# Designing a minibinder against the UPF0250 protein H7Y16_07000

A leucine at the very end of the target chain sits in the middle of this binding site. The target is the UPF0250 protein H7Y16_07000 from Betaproteobacteria, and the starting binder was a 73-residue design with three helices. Every structure and outcome here was computed, and none has been tested in the lab.

Target sequence: MRCIRNSSKRSCVQERNGKPPEKEEPLATASLIDFPTAFPIKVMGRREGGFTKAVIEIVLRHAPDFAPGTIETRPSREGKYISLTATVNATSREQLDALYQELCDHPTVVMVL

Starting binder: QDALRKIRNQFKFKLAYLHIRSDPEAAREFTEISLVDLFEELKKVPGVSESEIREVYKELKEEFLKKLKELLQ

Predicted starting complex, target first:
Amino acid sequence: MRCIRNSSKRSCVQERNGKPPEKEEPLATASLIDFPTAFPIKVMGRREGGFTKAVIEIVLRHAPDFAPGTIETRPSREGKYISLTATVNATSREQLDALYQELCDHPTVVMVL
Amino acid sequence: QDALRKIRNQFKFKLAYLHIRSDPEAAREFTEISLVDLFEELKKVPGVSESEIREVYKELKEEFLKKLKELLQ
């Protein structure tokens, strides 16, 4: 712990600046993934126009080597939703963080895993 | 067994990104699809027993459902 400081980090602590707070998922995830790796991402949204196109565009922005024709699709039982699985060549944690964040933020996306 | 560990680790990693915006119907559909896909992925792993596959599946399913319950509160 330590006192207040400059604009980017205001807590009174200096020794822990390089580490995320404990509240961030007990990060058993820290060593889970050896990059690069094939990484399947599942995204579900309503079956209305633009969802699949939006997901493909987002994935290509973060993984330009993704082949859109490899996306797997599965409609929900009643056809209201569609599930997409995009398998990307994941090269870093930062790439996945950014990709997932953009997927989660898109208004057509209902669920992500 | 390295492949089994890889699938387990990736799934646990993905739980940190699990996001749900919609109602229980969407969650039910997504849960069914996700668990079927998980089990099918585990079954493809060569050189592991059915018991090992089911143990990992049970572990991951329990964590997934727990996370979903938290998100749907």
């Amino acid at each position: 712990m330590r006192c207040i400081r400059n604009s980017s980090k205001r807590s009174c602590v200096q020794e822990r600046n390089g580490k995320p707070p404990e509240k961030e998922e007990p990060l058993a995830t820290a060593s889970l993934i050896d990059f690069p790796t094939a990484f399947p991402i599942k995204v579900m949204g309503r079956r209305e126009g633009g969802f699949t196109k939006a997901v493909i565009e987002i994935v290509l922005r973060h993984a330009p080597d993704f082949a859109p024709g490899t996306i797997e699709t599965r409609p929900s039982r009643e056809g209201k939703y569609i599930s997409l699985t995009a398998t990307v060549n994941a090269t870093s944690r930062e790439q996945l963080d950014a990709l997932y964040q953009e997927l989660c933020d898109h208004p057509t996306v209902v669920m992500v895993l | 067994q390295d492949a089994l560990r890889k699938i387990r680790n990736q799934f646990k990693f993905k739980l940190a990104y699990l996001h749900i915006r919609s109602d229980p119907e969407a969650a039910r559909e997504f849960t069914e699809i996700s668990l079927v896909d998980l089990f099918e992925e585990l079954k493809k792993v060569p050189g592991v027993s059915e018991s090992e596959i089911r143990e990992v599946y049970k572990e991951l399913k329990e964590e997934f459902l727990k996370k979903l319950k938290e998100l749907l509160q």

Binder helix 1 lay against target I33, F39 and that terminal L113. The following loop paired with the target's last strand, and helix 2 crossed the sheet near target K42 and R74. Each variant was built on the current lead and compared with it. Below, mutated positions belong to the binder and the residues they contact belong to the target.

## K14->Y/D37->W

K14 lay against target F39 and L113 and hydrogen-bonded to the P40 backbone, while D37 formed salt bridges with K42 and R74. Predicted affinity fell sharply. Y14 kept the lysine's contacts, but W37 rested on P40 and K42 without the salt bridges, and binder K6 and Q10 lost their hydrogen bonds. Removing an acid from a basic patch was a likely cost.

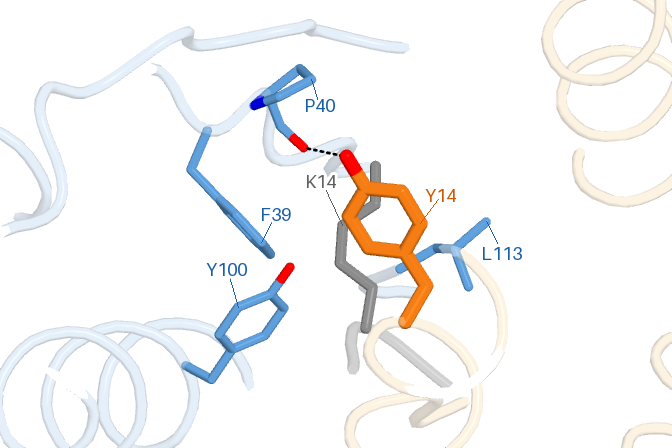
K14->Y near target F39, P40 and L113, with the old side chain gray, the new one orange and target residues blue. In every panel, a dashed line is a polar contact in that particular model; some don't hold up in repeat predictions, and the text doesn't count them.

## Q10->I/E25->W

Q10 touched target I33 and F39 and hydrogen-bonded to T37 and the A38 backbone. E25 paired with K80 but sat near the like-charged E78. The ranking was essentially unchanged. I10 kept only the nonpolar contacts, and W25 leaned on E78 and Y81, so added packing may have offset the lost polar bonds.

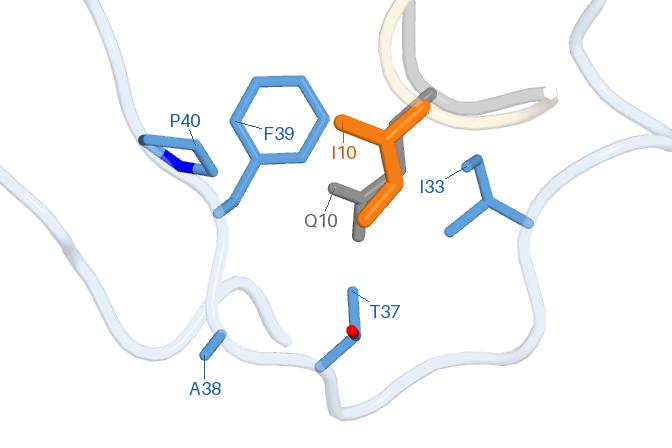
Q10->I beside target I33, T37, A38 and F39.

## K12->E/K67->E

K12 grazed target T29 and L32, and K67 had no stable partner. The modelled interaction got weaker. E12 settled against T29 and E67 brushed R2, while binder Q10 lost I33 and binder F13 lost T29. The two charge reversals may have nudged helix 1 out of place.

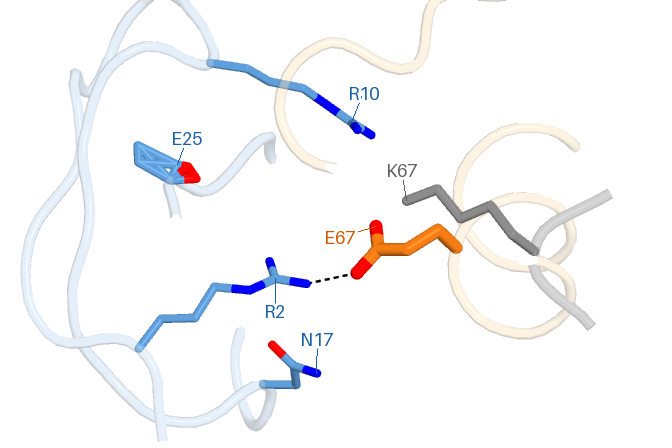
K67->E with target R2, R10, N17 and E25.

## K14->R/H19->S

K14 still sat between target F39 and L113. H19, in the loop, touched C104 and V112 and made a backbone hydrogen bond with V112. This variant ranked higher and became the current lead. R14 kept the lysine's contacts and added packing against P40, while S19 gave up side-chain packing but preserved the backbone bond. Arginine's broad, flat end may fit this pocket better, although serine could also have contributed.

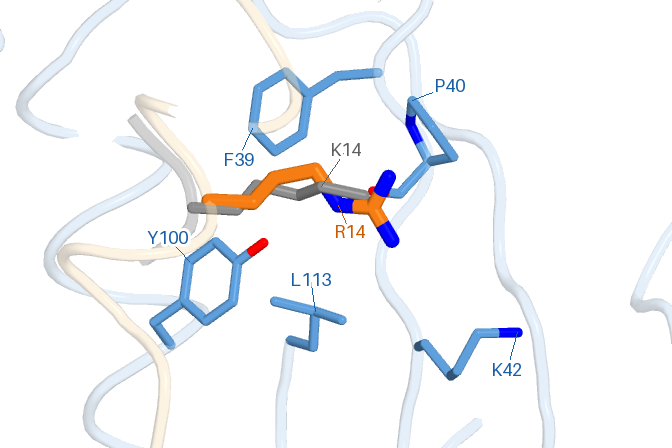
K14->R among target F39, P40, K42 and L113.

## Q10->P/R14->L

Q10 and R14 both touched target F39, and they hydrogen-bonded to the backbones of A38 and P40 respectively. The modelled interaction became much weaker. P10 only skimmed L32 and I33, and L14 kept F39 and L113 but lost P40. Leucine's side chain cannot donate a hydrogen bond, and proline probably distorted helix 1 as well.

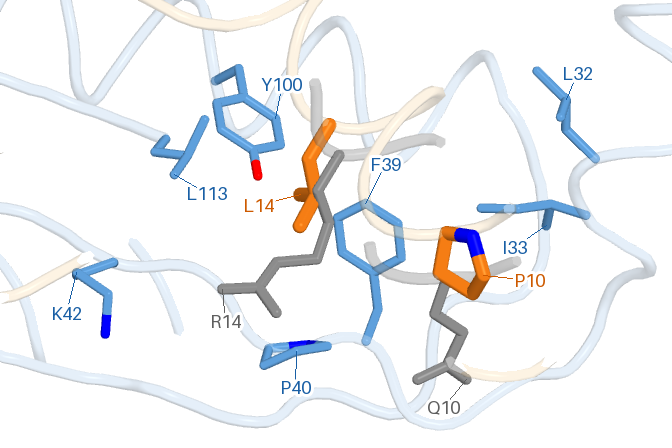
Q10->P/R14->L near target L32, I33, F39, P40 and L113.

## Y17->W/L18->A

Y17 lay along target L96, D97 and Y100, hydrogen-bonding to D97, and L18 touched M111 and L113. Predicted affinity held steady. W17 kept Y100 and the D97 bond and traded L96 for Q101, while A18 made only glancing contact. Either aromatic appears able to serve this spot, since both offer a ring and a hydrogen-bond donor.

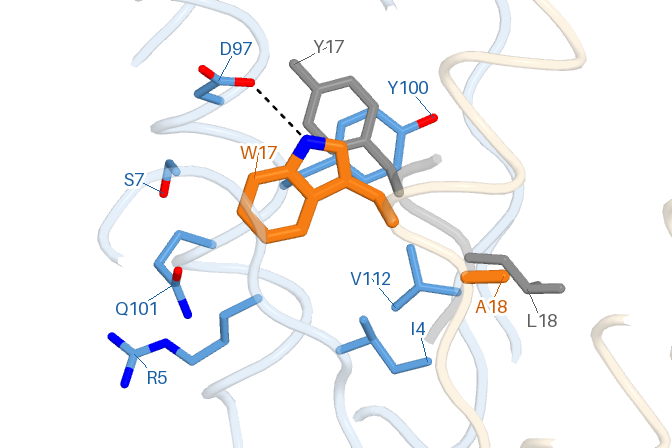
Y17->W/L18->A with target D97, Y100, Q101 and V112.

## F30->L/F64->K

F30 covered target M44, V110 and M111, and F64 reached M111 and L113 from helix 3. The variant ranked far lower. No reliable complex was predicted, leaving no new contacts to read. Shrinking one ring and replacing the other with a charge probably undermined the cover over this hydrophobic patch.

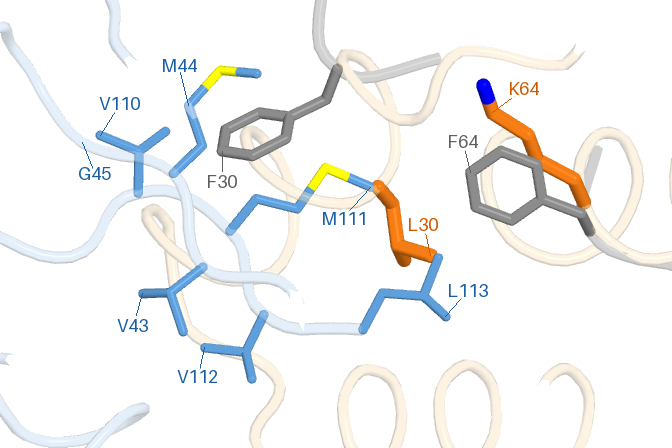
F30->L/F64->K laid onto the earlier design's pose, near target M44, V110, M111 and L113.

## L15->Y/F64->L

L15 was at the fringe of target L113, and F64 contacted both M111 and L113. The modelled interaction stayed about as strong. L64 withdrew, but Y15 moved onto L113 and binder L68 picked up M111. The ring at 64 thus seems replaceable when other nonpolar groups fill in.

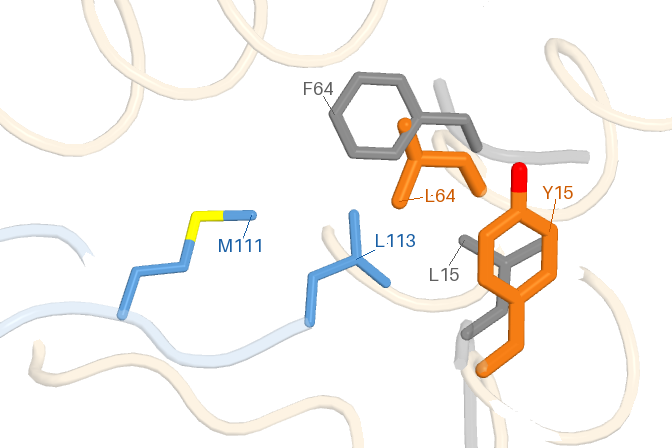
L15->Y/F64->L beside target M111 and L113.

## R14->K/K67->H

R14 touched target F39, P40 and L113, and in this model of the lead K67 formed a salt bridge with target E25. Predicted affinity fell. K14 kept the hydrogen bond to the P40 backbone but lost the packing there, and H67 found no lasting partner. That fits a preference for arginine at 14, though the lost salt bridge prevents a clean attribution.

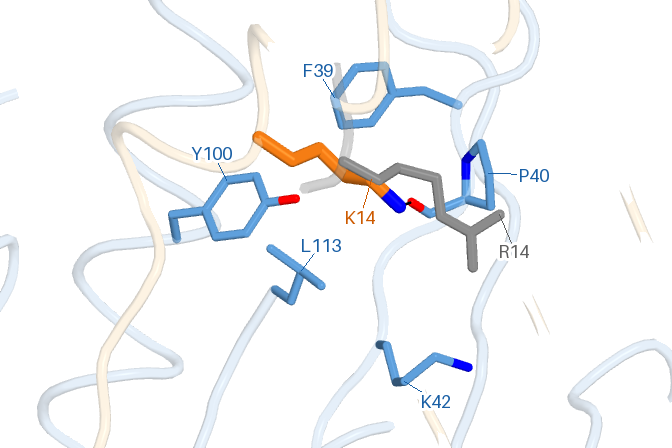
R14->K near target F39, P40 and L113.

## I20->T/R21->K

I20 rested on target M111. R21 hydrogen-bonded to the backbones of H106 and V109, and lay against V110 with a main-chain bond to it. Predicted affinity rose, and this variant took over as the current lead. T20 and K21 reproduced all those contacts. Binder A27 gained M111 and binder S34 gained K42, while binder F64 lost L113. Smaller loop residues may have let helix 2 settle closer, but neither mutation was tested alone.

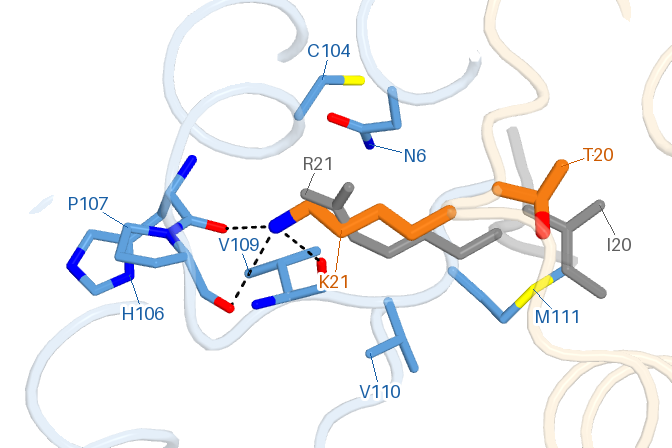
I20->T/R21->K with target H106, V109, V110 and M111.

## K12->I/L15->V

K12 just reached target L32, and L15 just reached L113. The variant ranked level with the lead. I12 sat more firmly on L32 and V15 stayed marginal, suggesting that extra nonpolar contact at this rim adds little.

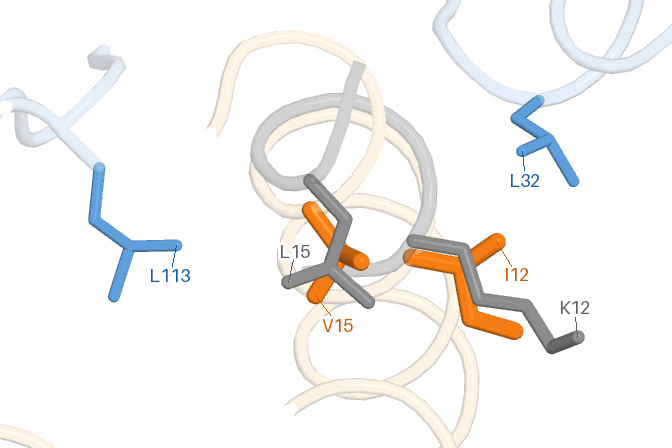
K12->I/L15->V beside target L32 and L113.

## E40->D/K67->Y

Neither E40 nor K67 held a persistent contact in the current lead. Predicted affinity hardly moved. D40 remained free and Y67 touched target I4, while binder A16 and L18 made backbone bonds with target R5 and I4. This N-terminal stretch was not a consistent partner across models, so those contacts may be incidental.

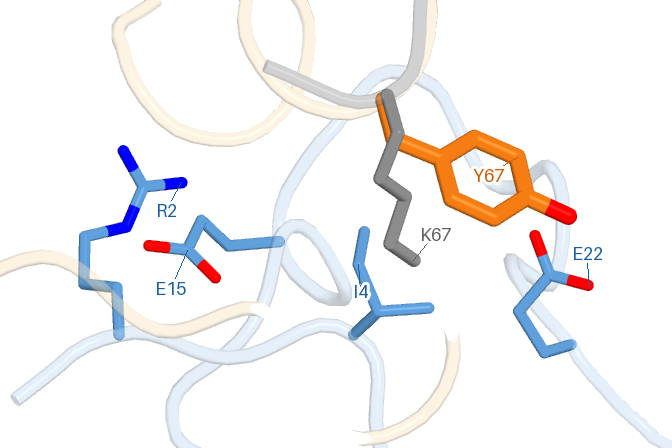
K67->Y with target R2, I4, E15 and E22.

## F13->M/K21->M

F13 was nestled among target T29, A30, I33, F39, R93 and L96, and K21 bonded to the H106 and V109 backbones. The variant dropped far down the ranking. Its placement on the target was too uncertain to interpret. Methionine lacks both the rigid ring that filled the pocket and the amine that met the backbone carbonyls, and either loss could be responsible.

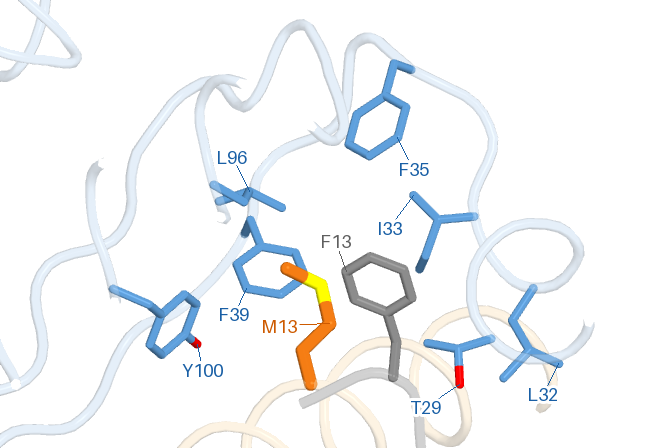
F13->M laid onto the earlier design's pose, among target T29, I33, F39 and L96.

## A27->S/V36->A

A27 sat against target M111, and V36 was at the edge of R74. The modelled interaction was much the same. S27 kept M111, and A36 lost its faint contact. Serine is apparently small enough for position 27, and position 36 looks peripheral.

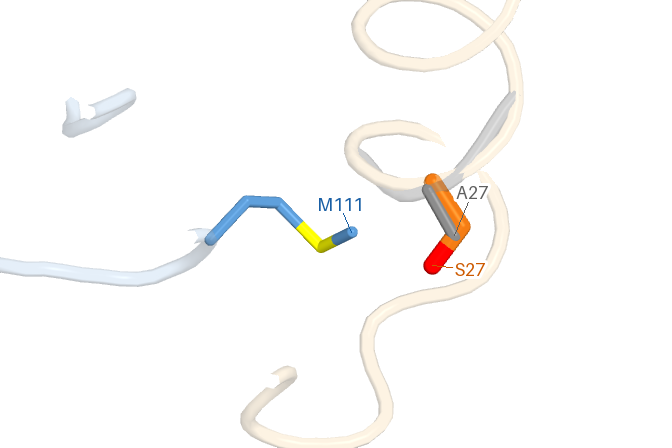
A27->S against target M111.

## K21->I/K67->R

K21 held the target loop at H106 and V109 and lay along V110, whereas K67 had no regular partner. Predicted affinity plunged. The model gave no trustworthy binding arrangement. Since the change at 67 was conservative and peripheral, the likelier cause is isoleucine, which, like methionine, offers no side-chain donor to the target's carbonyls.

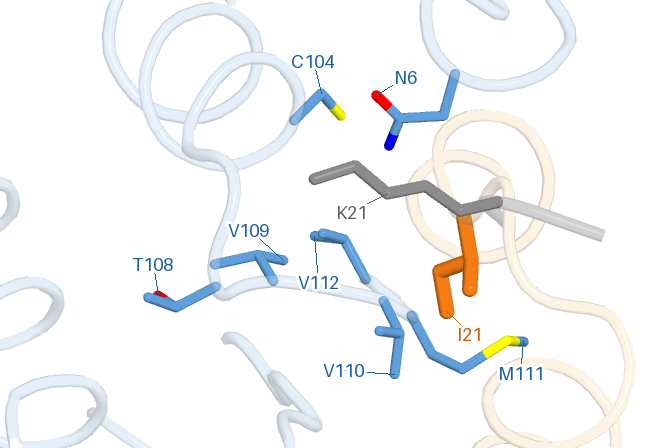
K21->I laid onto the earlier design's pose, near target V109, V110 and M111.

## Q10->E/D37->R

Q10 touched target I33 and F39 and bonded to the A38 backbone, and D37 bridged K42 and R74. This variant ranked much lower. It could not be placed on the target with confidence. Arginine at 37 would face positive charges, and glutamate at 10 would put an acid beside a carbonyl and nonpolar side chains, so both plausibly hurt.

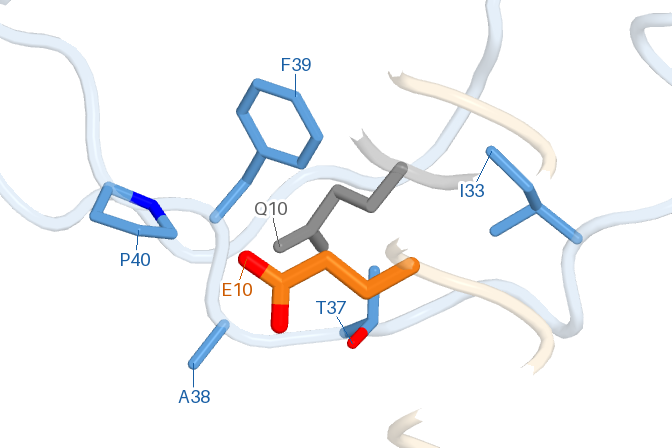
Q10->E beside target I33, T37, A38 and F39.

## The resulting design

The best design carried K14->R/H19->S/I20->T/R21->K. It ranked higher than the start, and its interface was predicted with confidence.

Final binder: QDALRKIRNQFKFRLAYLSTKSDPEAAREFTEISLVDLFEELKKVPGVSESEIREVYKELKEEFLKKLKELLQ

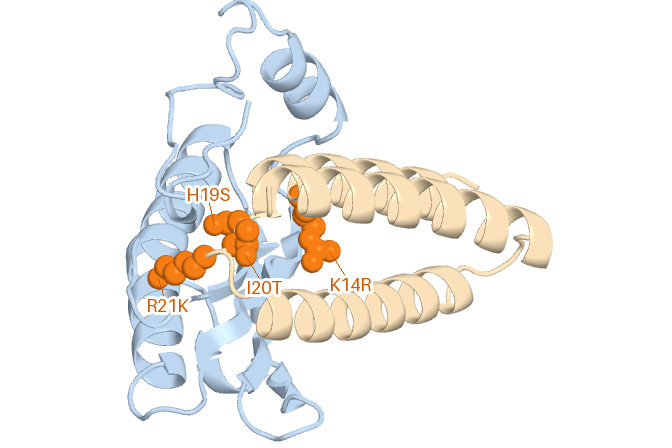
The final complex, with the target pale blue, the binder pale orange and the side chains that differ from the start as orange spheres.

## What this target wants from a binder

Because mutations came in pairs, these preferences are inferences. On binder helix 1, the predictions favor phenylalanine at 13 in the pocket lined by target I33, F39 and L96, arginine at 14 against F39, P40 and L113, and an aromatic donor at 17 for D97 and Y100. Position 10 accepted glutamine or isoleucine.

In the loop, they favor backbone pairing with target V110 and V112, compact residues at 19 and 20, and a basic donor at 21 for the H106 and V109 carbonyls. On helix 2, they favor phenylalanine at 30 over target M44 and M111, and an acid at 37 facing K42 and R74.

The predictions argue against nonpolar residues at 21, a bulky or positive residue at 37, proline or an acid at 10, and acids at 12 and 67 together. Extra contacts at the rim brought no predicted gain.